# Substitutions in a minibinder against a Bacillaceae general stress protein

The target is a general stress protein from Bacillaceae.

Target sequence: MKQIHSIEEFNSILEEKSPAFLLKHSTTCPVSQAAYEEYESFTSSNSSVPAYFLTVQDARPVSNHVAEEYHIKHESPQAILFLNKDVVWHASHWKITEDSLAKAVSENS

Starting binder sequence: NGSVHSEHMSRRTLFAALRFLEEEIDEDEAALARAVQAPGAARQVRTWRKLIRWVYNNPLSEERLATVRYIIASVARDLSPEPLRRLRRFARNQ

In silico complex, binder last:
């Protein structure tokens, strides 16, 4: 999975990839670290959907942009699945698991 | 706000809930995990201790405290009735 830092990178991903995952990660937060580990584990075993992440501390403008453009309440951690430039699934906190990520792909691909 | 189910719970209620969970983990982590009515209960409980220490050891912004309130409200929703009653009683007495 690959870290993004700018709105331009985010927009390029949506133009070039469908579907695609984005994780909003809050560094040092143990709940976000647990979600990051689930996300990393899932995406390392399941390369069918390109996976990206941002850290809120580094890329707050991107995090705000996603919330505003797609009308999703900002959360961290928050995992989002995009399909054809639209949000088709998102989950936050304890709901971000290998199982829920797998279900999101199977139900929206 | 004195409700452990509320994302807008008072700071007092939040820290009371954190103390309660810490004490329950110290007493019997496995029993607490069995009382969590959600998938991945054991993993959640292991993470709660880390979250509690993080909150105690760091000056958190209001945004981060709001996230912690949301997480604790979710925990309260997933607890079986007996430990939930103990949590509510503990928080009331703080």
């Amino acid at each position: 999975m690959k870290q993004i830092h700018s709105i331009e990178e985010f927009n390029s991903i949506l133009e070039e990839k469908s579907p695609a995952f984005l994780l909003k990660h809050s560094t040092t937060c143990p709940v976000s670290q647990a979600a990051y580990e689930e996300y990393e584990s899932f995406t390392s075993s399941n390369s069918s959907v390109p996976a990206y992440f941002l850290t809120v501390q580094d890329a707050r403008p991107v995090s705000n942009h996603v919330a505003e453009e797609y009308h999703i309440k900002h959360e961290s951690p928050q995992a989002i699945l995009f399909l054809n430039k639209d949000v088709v699934w998102h989950a936050s906190h304890w709901k971000i698991t290998e199982d829920s990520l797998a279900k999101a792909v199977s139900e929206n691909s | 706000n004195g409700s452990v189910h509320s994302e807008h719970m008072s700071r007092r209620t939040l820290f009371a809930a954190l103390r309660f969970l810490e004490e329950e983990i110290d007493e019997d982590e496995a029993a607490l995990a069995r009382a969590v009515q959600a998938p991945g209960a054991a993993r959640q409980v292991r993470t709660w201790r880390k979250l509690i220490r993080w909150v105690y050891n760091n000056p958190l912004s209001e945004e981060r405290l709001a996230t912690v309130r949301y997480i604790i409200a979710s925990v309260a929703r997933d607890l079986s009735p007996e430990p939930l009653r103990r949590l509510r009683r503990f928080a009331r007495n703080q």

All structures and effects on binding here are computed rather than measured, and reflect how a prediction model judges the interface.

## Round 1: E63L

With E63L in the binder's helix 4, the modelled interface deteriorates sharply. Glu63 forms a salt bridge with the target's Arg60, which leucine cannot do. That loss may contribute, but the variant cannot be placed reliably on the target, so its contacts are unknown. The starting design remains the reference, the best so far and the base for each new variant.

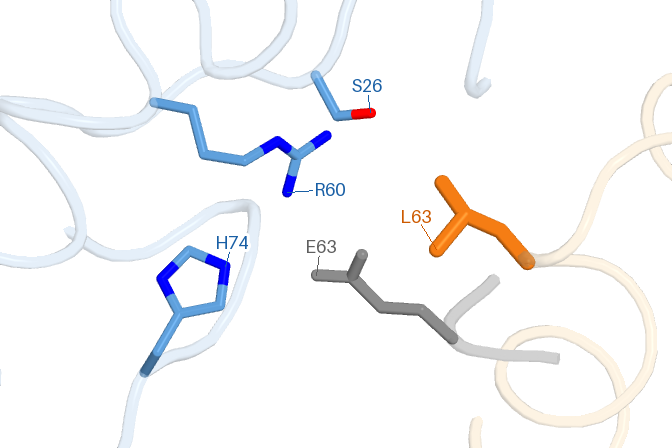
E63L laid onto the earlier pose, with the old side chain gray, the new one orange, and target residues Ser26, Arg60 and His74 blue. Dashes in these pictures mark polar contacts in a single prediction; the text follows the consensus of the predictions, so the two can differ.

## Round 2: E63M

E63M puts methionine at the same position, and the modelled interface deteriorates badly. Methionine is more flexible than leucine but likewise offers the target's Arg60 no charge. Again no dependable pose emerges, and the reference stands.

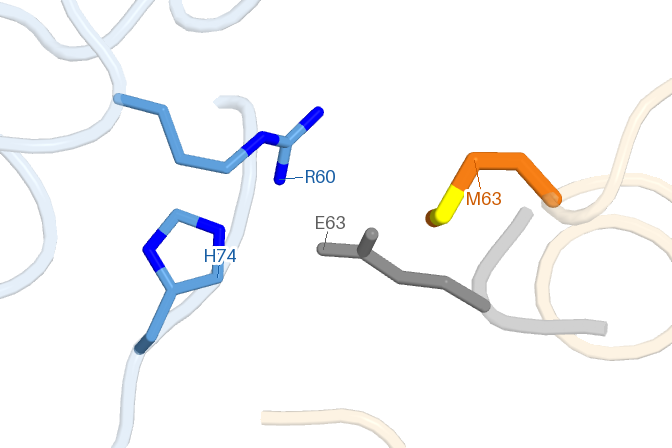
E63M laid onto the earlier pose, beside target Arg60 and His74.

## Round 3: Y70G

Y70G, in helix 4, improves the modelled interface greatly. Tyr70 rests against the target's His93, which glycine hardly reaches. Meanwhile, binder Arg64 gains contact with target Gln57, and binder Thr67 with target Ser76. Removing the bulky ring may let the helix settle more favorably. This variant becomes the reference.

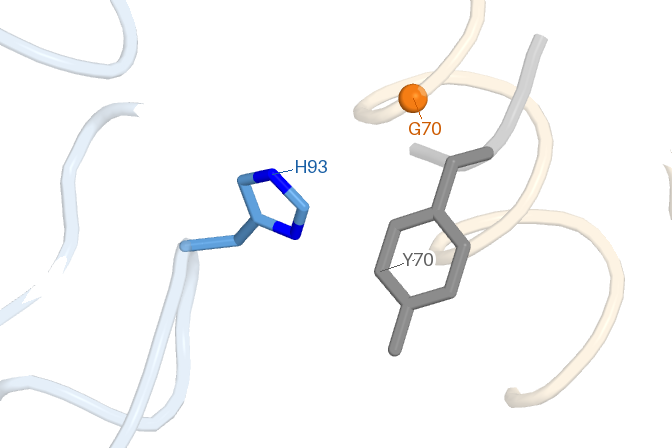
Y70G beside target His93.

## Round 4: V75M

The modelled interface deteriorates steeply with V75M, further along helix 4. Val75 sits against the target's Trp94, whereas methionine only grazes it. Both contacts gained in round 3 disappear, as does the hydrogen bond from binder Arg64 to the backbone of target Thr27. The long, flexible chain may unsettle the helix, and valine stays.

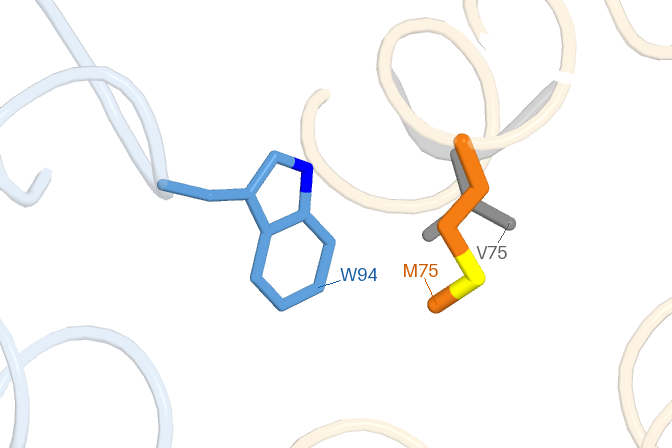
V75M beside target Trp94.

## Round 5: I71E

Under I71E, also in helix 4, the modelled interface deteriorates severely. Ile71 nestles among the target's Val31, His93 and Trp94. The variant has no trustworthy pose, plausibly because burying a charge in this largely nonpolar patch is costly. Isoleucine is retained.

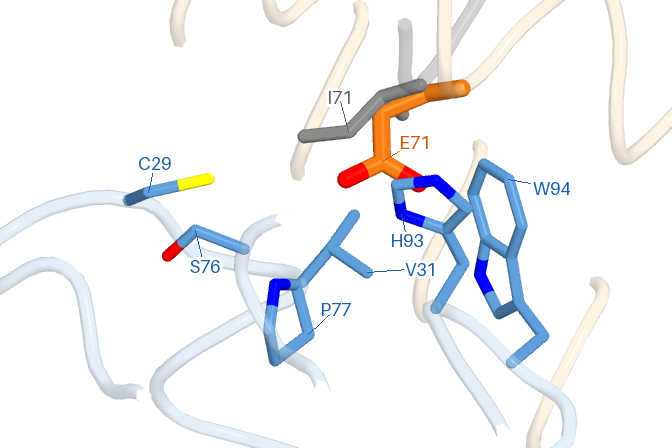
I71E among target residues including Val31, His93 and Trp94.

## Round 6: K50M and W54L

K50M and W54L come together in helix 3, and the modelled interface deteriorates sharply. In the reference, Lys50 leans on target Pro30, while Trp54 covers target Thr28, Cys29 and Pro30 and hydrogen-bonds to Thr28. Leucine lacks both the broad ring and its hydrogen-bond donor. With no reliable pose and two changes at once, though, neither can be blamed alone. Both are dropped.

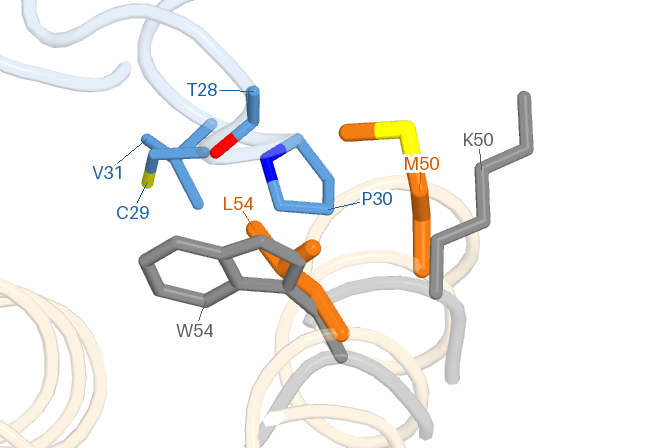
K50M and W54L laid onto the earlier pose, with target Thr28, Cys29, Pro30 and Val31.

## Round 7: R43E

R43E reverses a charge in helix 3 and leaves the modelled interface essentially unchanged. Arg43 forms a salt bridge with the target's Glu38, while glutamate finds no lasting partner. The bridge seems to add little, as is common when water competes for the charges. The reference keeps arginine.

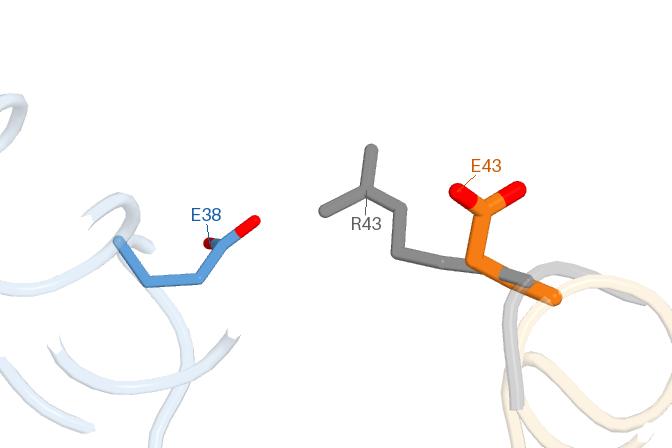
R43E beside target Glu38.

## Round 8: L51Q

A large deterioration of the modelled interface follows L51Q in helix 3. Leu51 makes a hydrophobic contact with the target's Val31. Glutamine's polar amide is probably a poor match there, although the variant's placement is too uncertain to confirm this. Leucine stays.

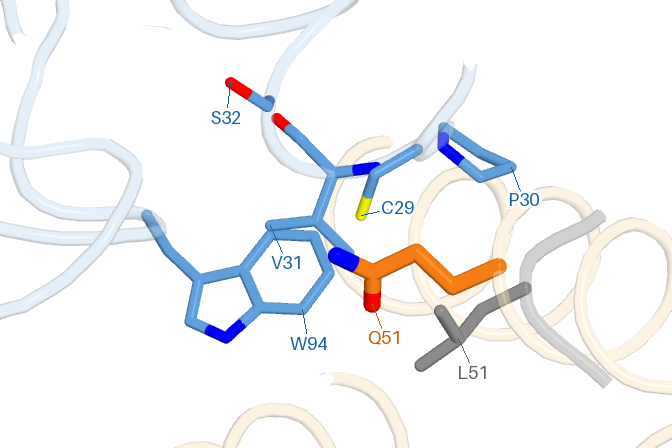
L51Q laid onto the earlier pose, near target Pro30, Val31 and Trp94.

## Round 9: Q44R

With Q44R in helix 3, the modelled interface deteriorates. Both glutamine and arginine lie against the target's Trp94, so the contacts do not explain the difference. The reference holds.

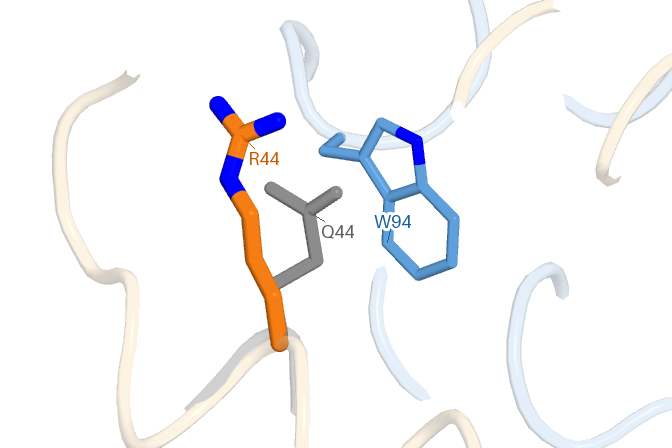
Q44R beside target Trp94.

## Round 10: Q44R and R64E

Pairing Q44R with R64E in helix 4 makes the modelled interface deteriorate. Arg44 still meets target Trp94. Arg64 hydrogen-bonds to the target's Thr28 and Thr27 backbone and touches its Gln57, but the shorter glutamate only brushes Thr28 and Gln57. Binder Thr47 also loses target Pro30, and binder Trp54 loses a hydrogen bond to Thr28. Since Q44R is unfavorable alone, the share due to R64E is unclear. Neither is kept.

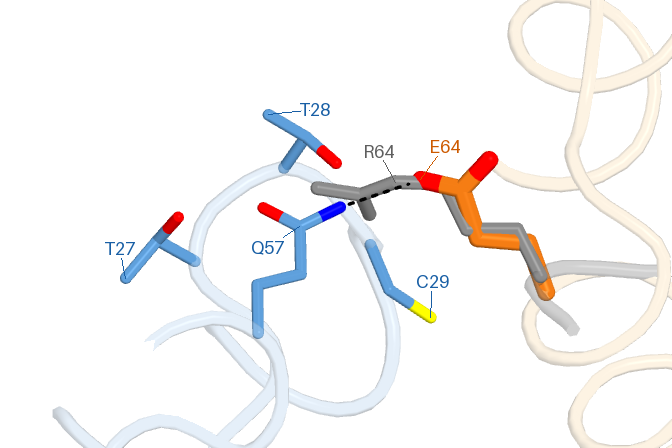
R64E with target Thr27, Thr28, Cys29 and Gln57.

## Round 11: W48L and T67E

The modelled interface improves greatly with W48L in helix 3 and T67E in helix 4. Leu48 contacts target Trp94, as tryptophan does. Glu67 keeps threonine's contact with target Ser76 and adds a hydrogen bond to target Ser26, perhaps thanks to its longer reach.

Elsewhere, binder Arg64 and Ser74 gain hydrogen bonds to target Ser26 and Trp94, respectively, while binder Thr47 and Trp54 give up the same contacts as in round 10. The richer network around Ser26 may explain the gain, but neither substitution is tested alone. Both enter the reference.

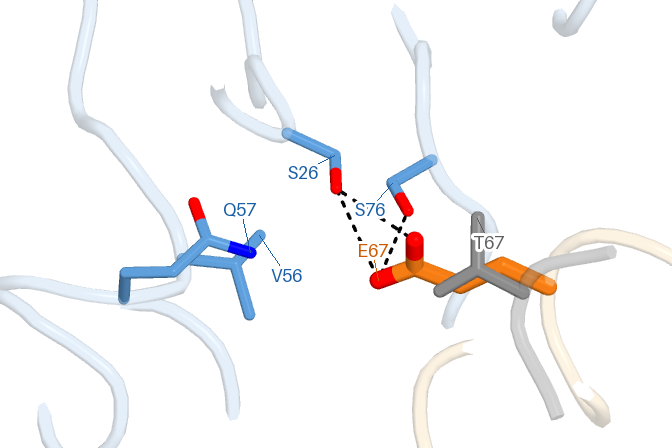
T67E with target Ser26, Val56, Gln57 and Ser76.

## Round 12: I71F

I71F brings an aromatic ring to helix 4, and the modelled interface deteriorates. Like isoleucine, phenylalanine touches target Val31, His93 and Trp94. Contacts around Trp94 shift, however: the binder's Val36 reaches it and Gln44 bonds to its backbone, while Thr47 loses its contact and Ser74 its hydrogen bond. Shape seems to matter here as well as hydrophobicity, and Ile71 stays.

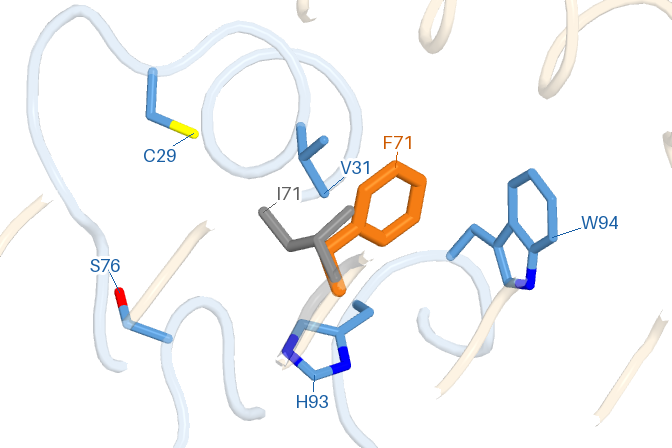
I71F among target residues including Val31, His93 and Trp94.

## Round 13: A30D and R64E

When A30D in helix 2 accompanies R64E, the modelled interface deteriorates. Binder position 30 has no persistent target contact either way. Arg64's hydrogen bonds to target Ser26 and the Thr27 backbone, and its contact with Gln57, give way to a hydrogen bond from Glu64 to target Thr28. That makes R64E the likelier cause, though A30D could affect the binder's fold. The pair is discarded.

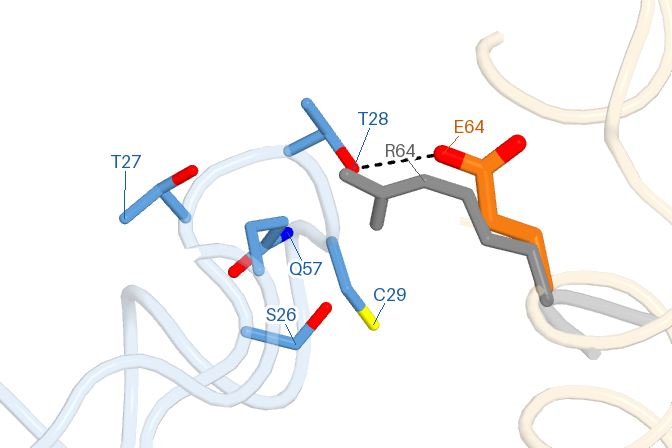
R64E with target Ser26, Thr27, Thr28, Cys29 and Gln57.

## Round 14: V75F

V75F in helix 4 improves the modelled interface. Phenylalanine keeps valine's contact with target Trp94, and its rigid ring may suit that aromatic neighbor better than small valine or flexible methionine. The backbone of binder Ile71 now hydrogen-bonds to Trp94 as binder Ser74 stops doing so, and binder Trp54 regains its lost bond to target Thr28. Phe75 joins the reference.

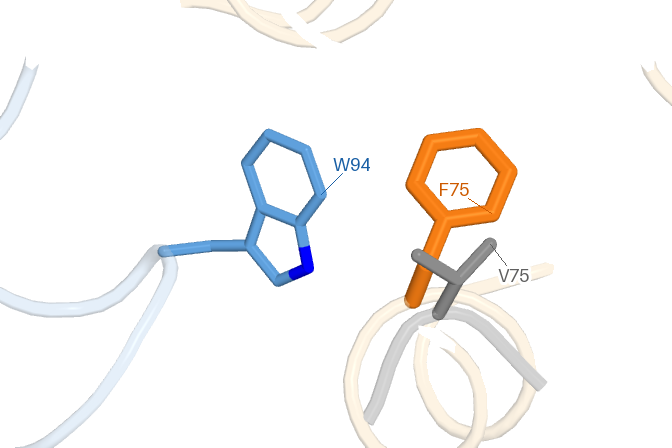
V75F beside target Trp94.

## Round 15: R43H and E63W

With R43H in helix 3 and E63W in helix 4, the modelled interface holds about level. His43 gives up the salt bridge to target Glu38, only skimming it and Ala34. Trp63 loses the bridge to target Arg60 but lies against both Arg60 and Gln57. Its broad ring may compensate in a way leucine and methionine cannot, although those were tested in an earlier design. The reference is unchanged.

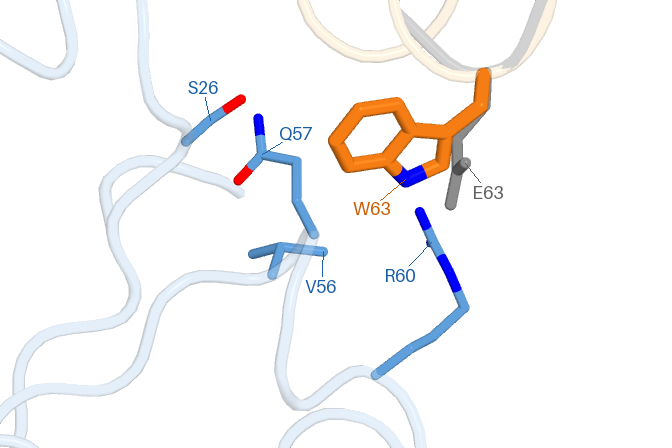
E63W with target Ser26, Val56, Gln57 and Arg60.

## Round 16: W54A

The modelled interface deteriorates with W54A in helix 3. Alanine still touches the target's Pro30 but loses tryptophan's hold on Thr28 and Cys29, hydrogen bonds included. Binder Arg64 trades bonds to target Ser26 and Thr27 for one to Thr28, and binder Arg43 gains a salt bridge to target Glu37. These shifts apparently cannot replace the ring, and Trp54 stays.

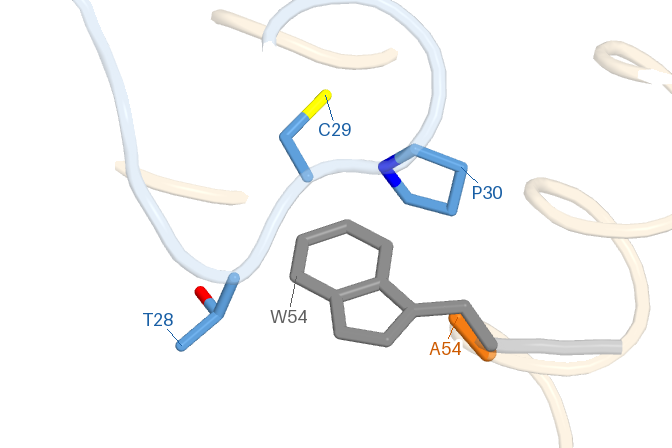
W54A with target Thr28, Cys29 and Pro30.

## The resulting design: W48L, T67E, Y70G and V75F

The best design overall is the reference from round 14. Its modelled interface is greatly improved over the start and is predicted with confidence.

Final binder sequence: NGSVHSEHMSRRTLFAALRFLEEEIDEDEAALARAVQAPGAARQVRTLRKLIRWVYNNPLSEERLAEVRGIIASFARDLSPEPLRRLRRFARNQ

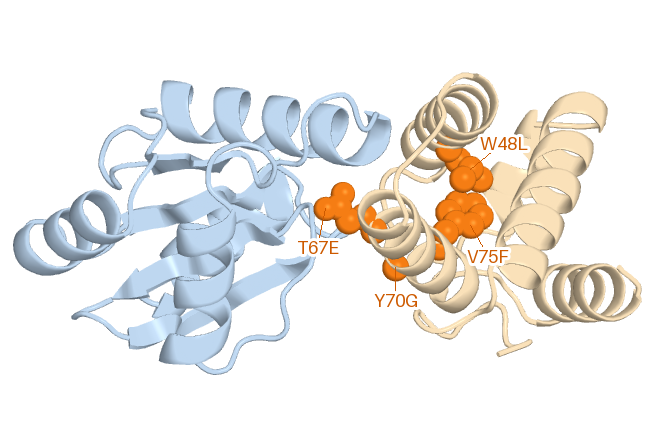
The whole final complex, with the target pale blue, the binder pale orange, and side chains that differ from the start as orange spheres.

## What this target wants from a binder

The predictions favor hydrophobic cover for the target's Val31 and Trp94, supplied by binder Leu48, Leu51, Ile71 and Phe75 and flanked by Gln44 and Thr47. They prefer isoleucine to glutamate or phenylalanine at 71, and phenylalanine to valine or especially methionine at 75. Glutamine at 51 and arginine at 44 are disfavored. At 70, glycine does far better than bulky tyrosine.

Along the target's Ser26 to Pro30 stretch, the predictions favor side chains with reach and hydrogen-bonding groups: binder Trp54, Arg64 and Glu67. Shrinking Trp54 is costly, and reversing the charge at 64 probably is too, though the evidence for 48, 64 and 67 comes only from paired substitutions.

The salt bridges appear unequal in value. Binder Arg43 can be replaced with little predicted effect. Opposite target Arg60, the predictions favor keeping glutamate at 63, tolerate tryptophan alongside R43H, and argue against leucine or methionine.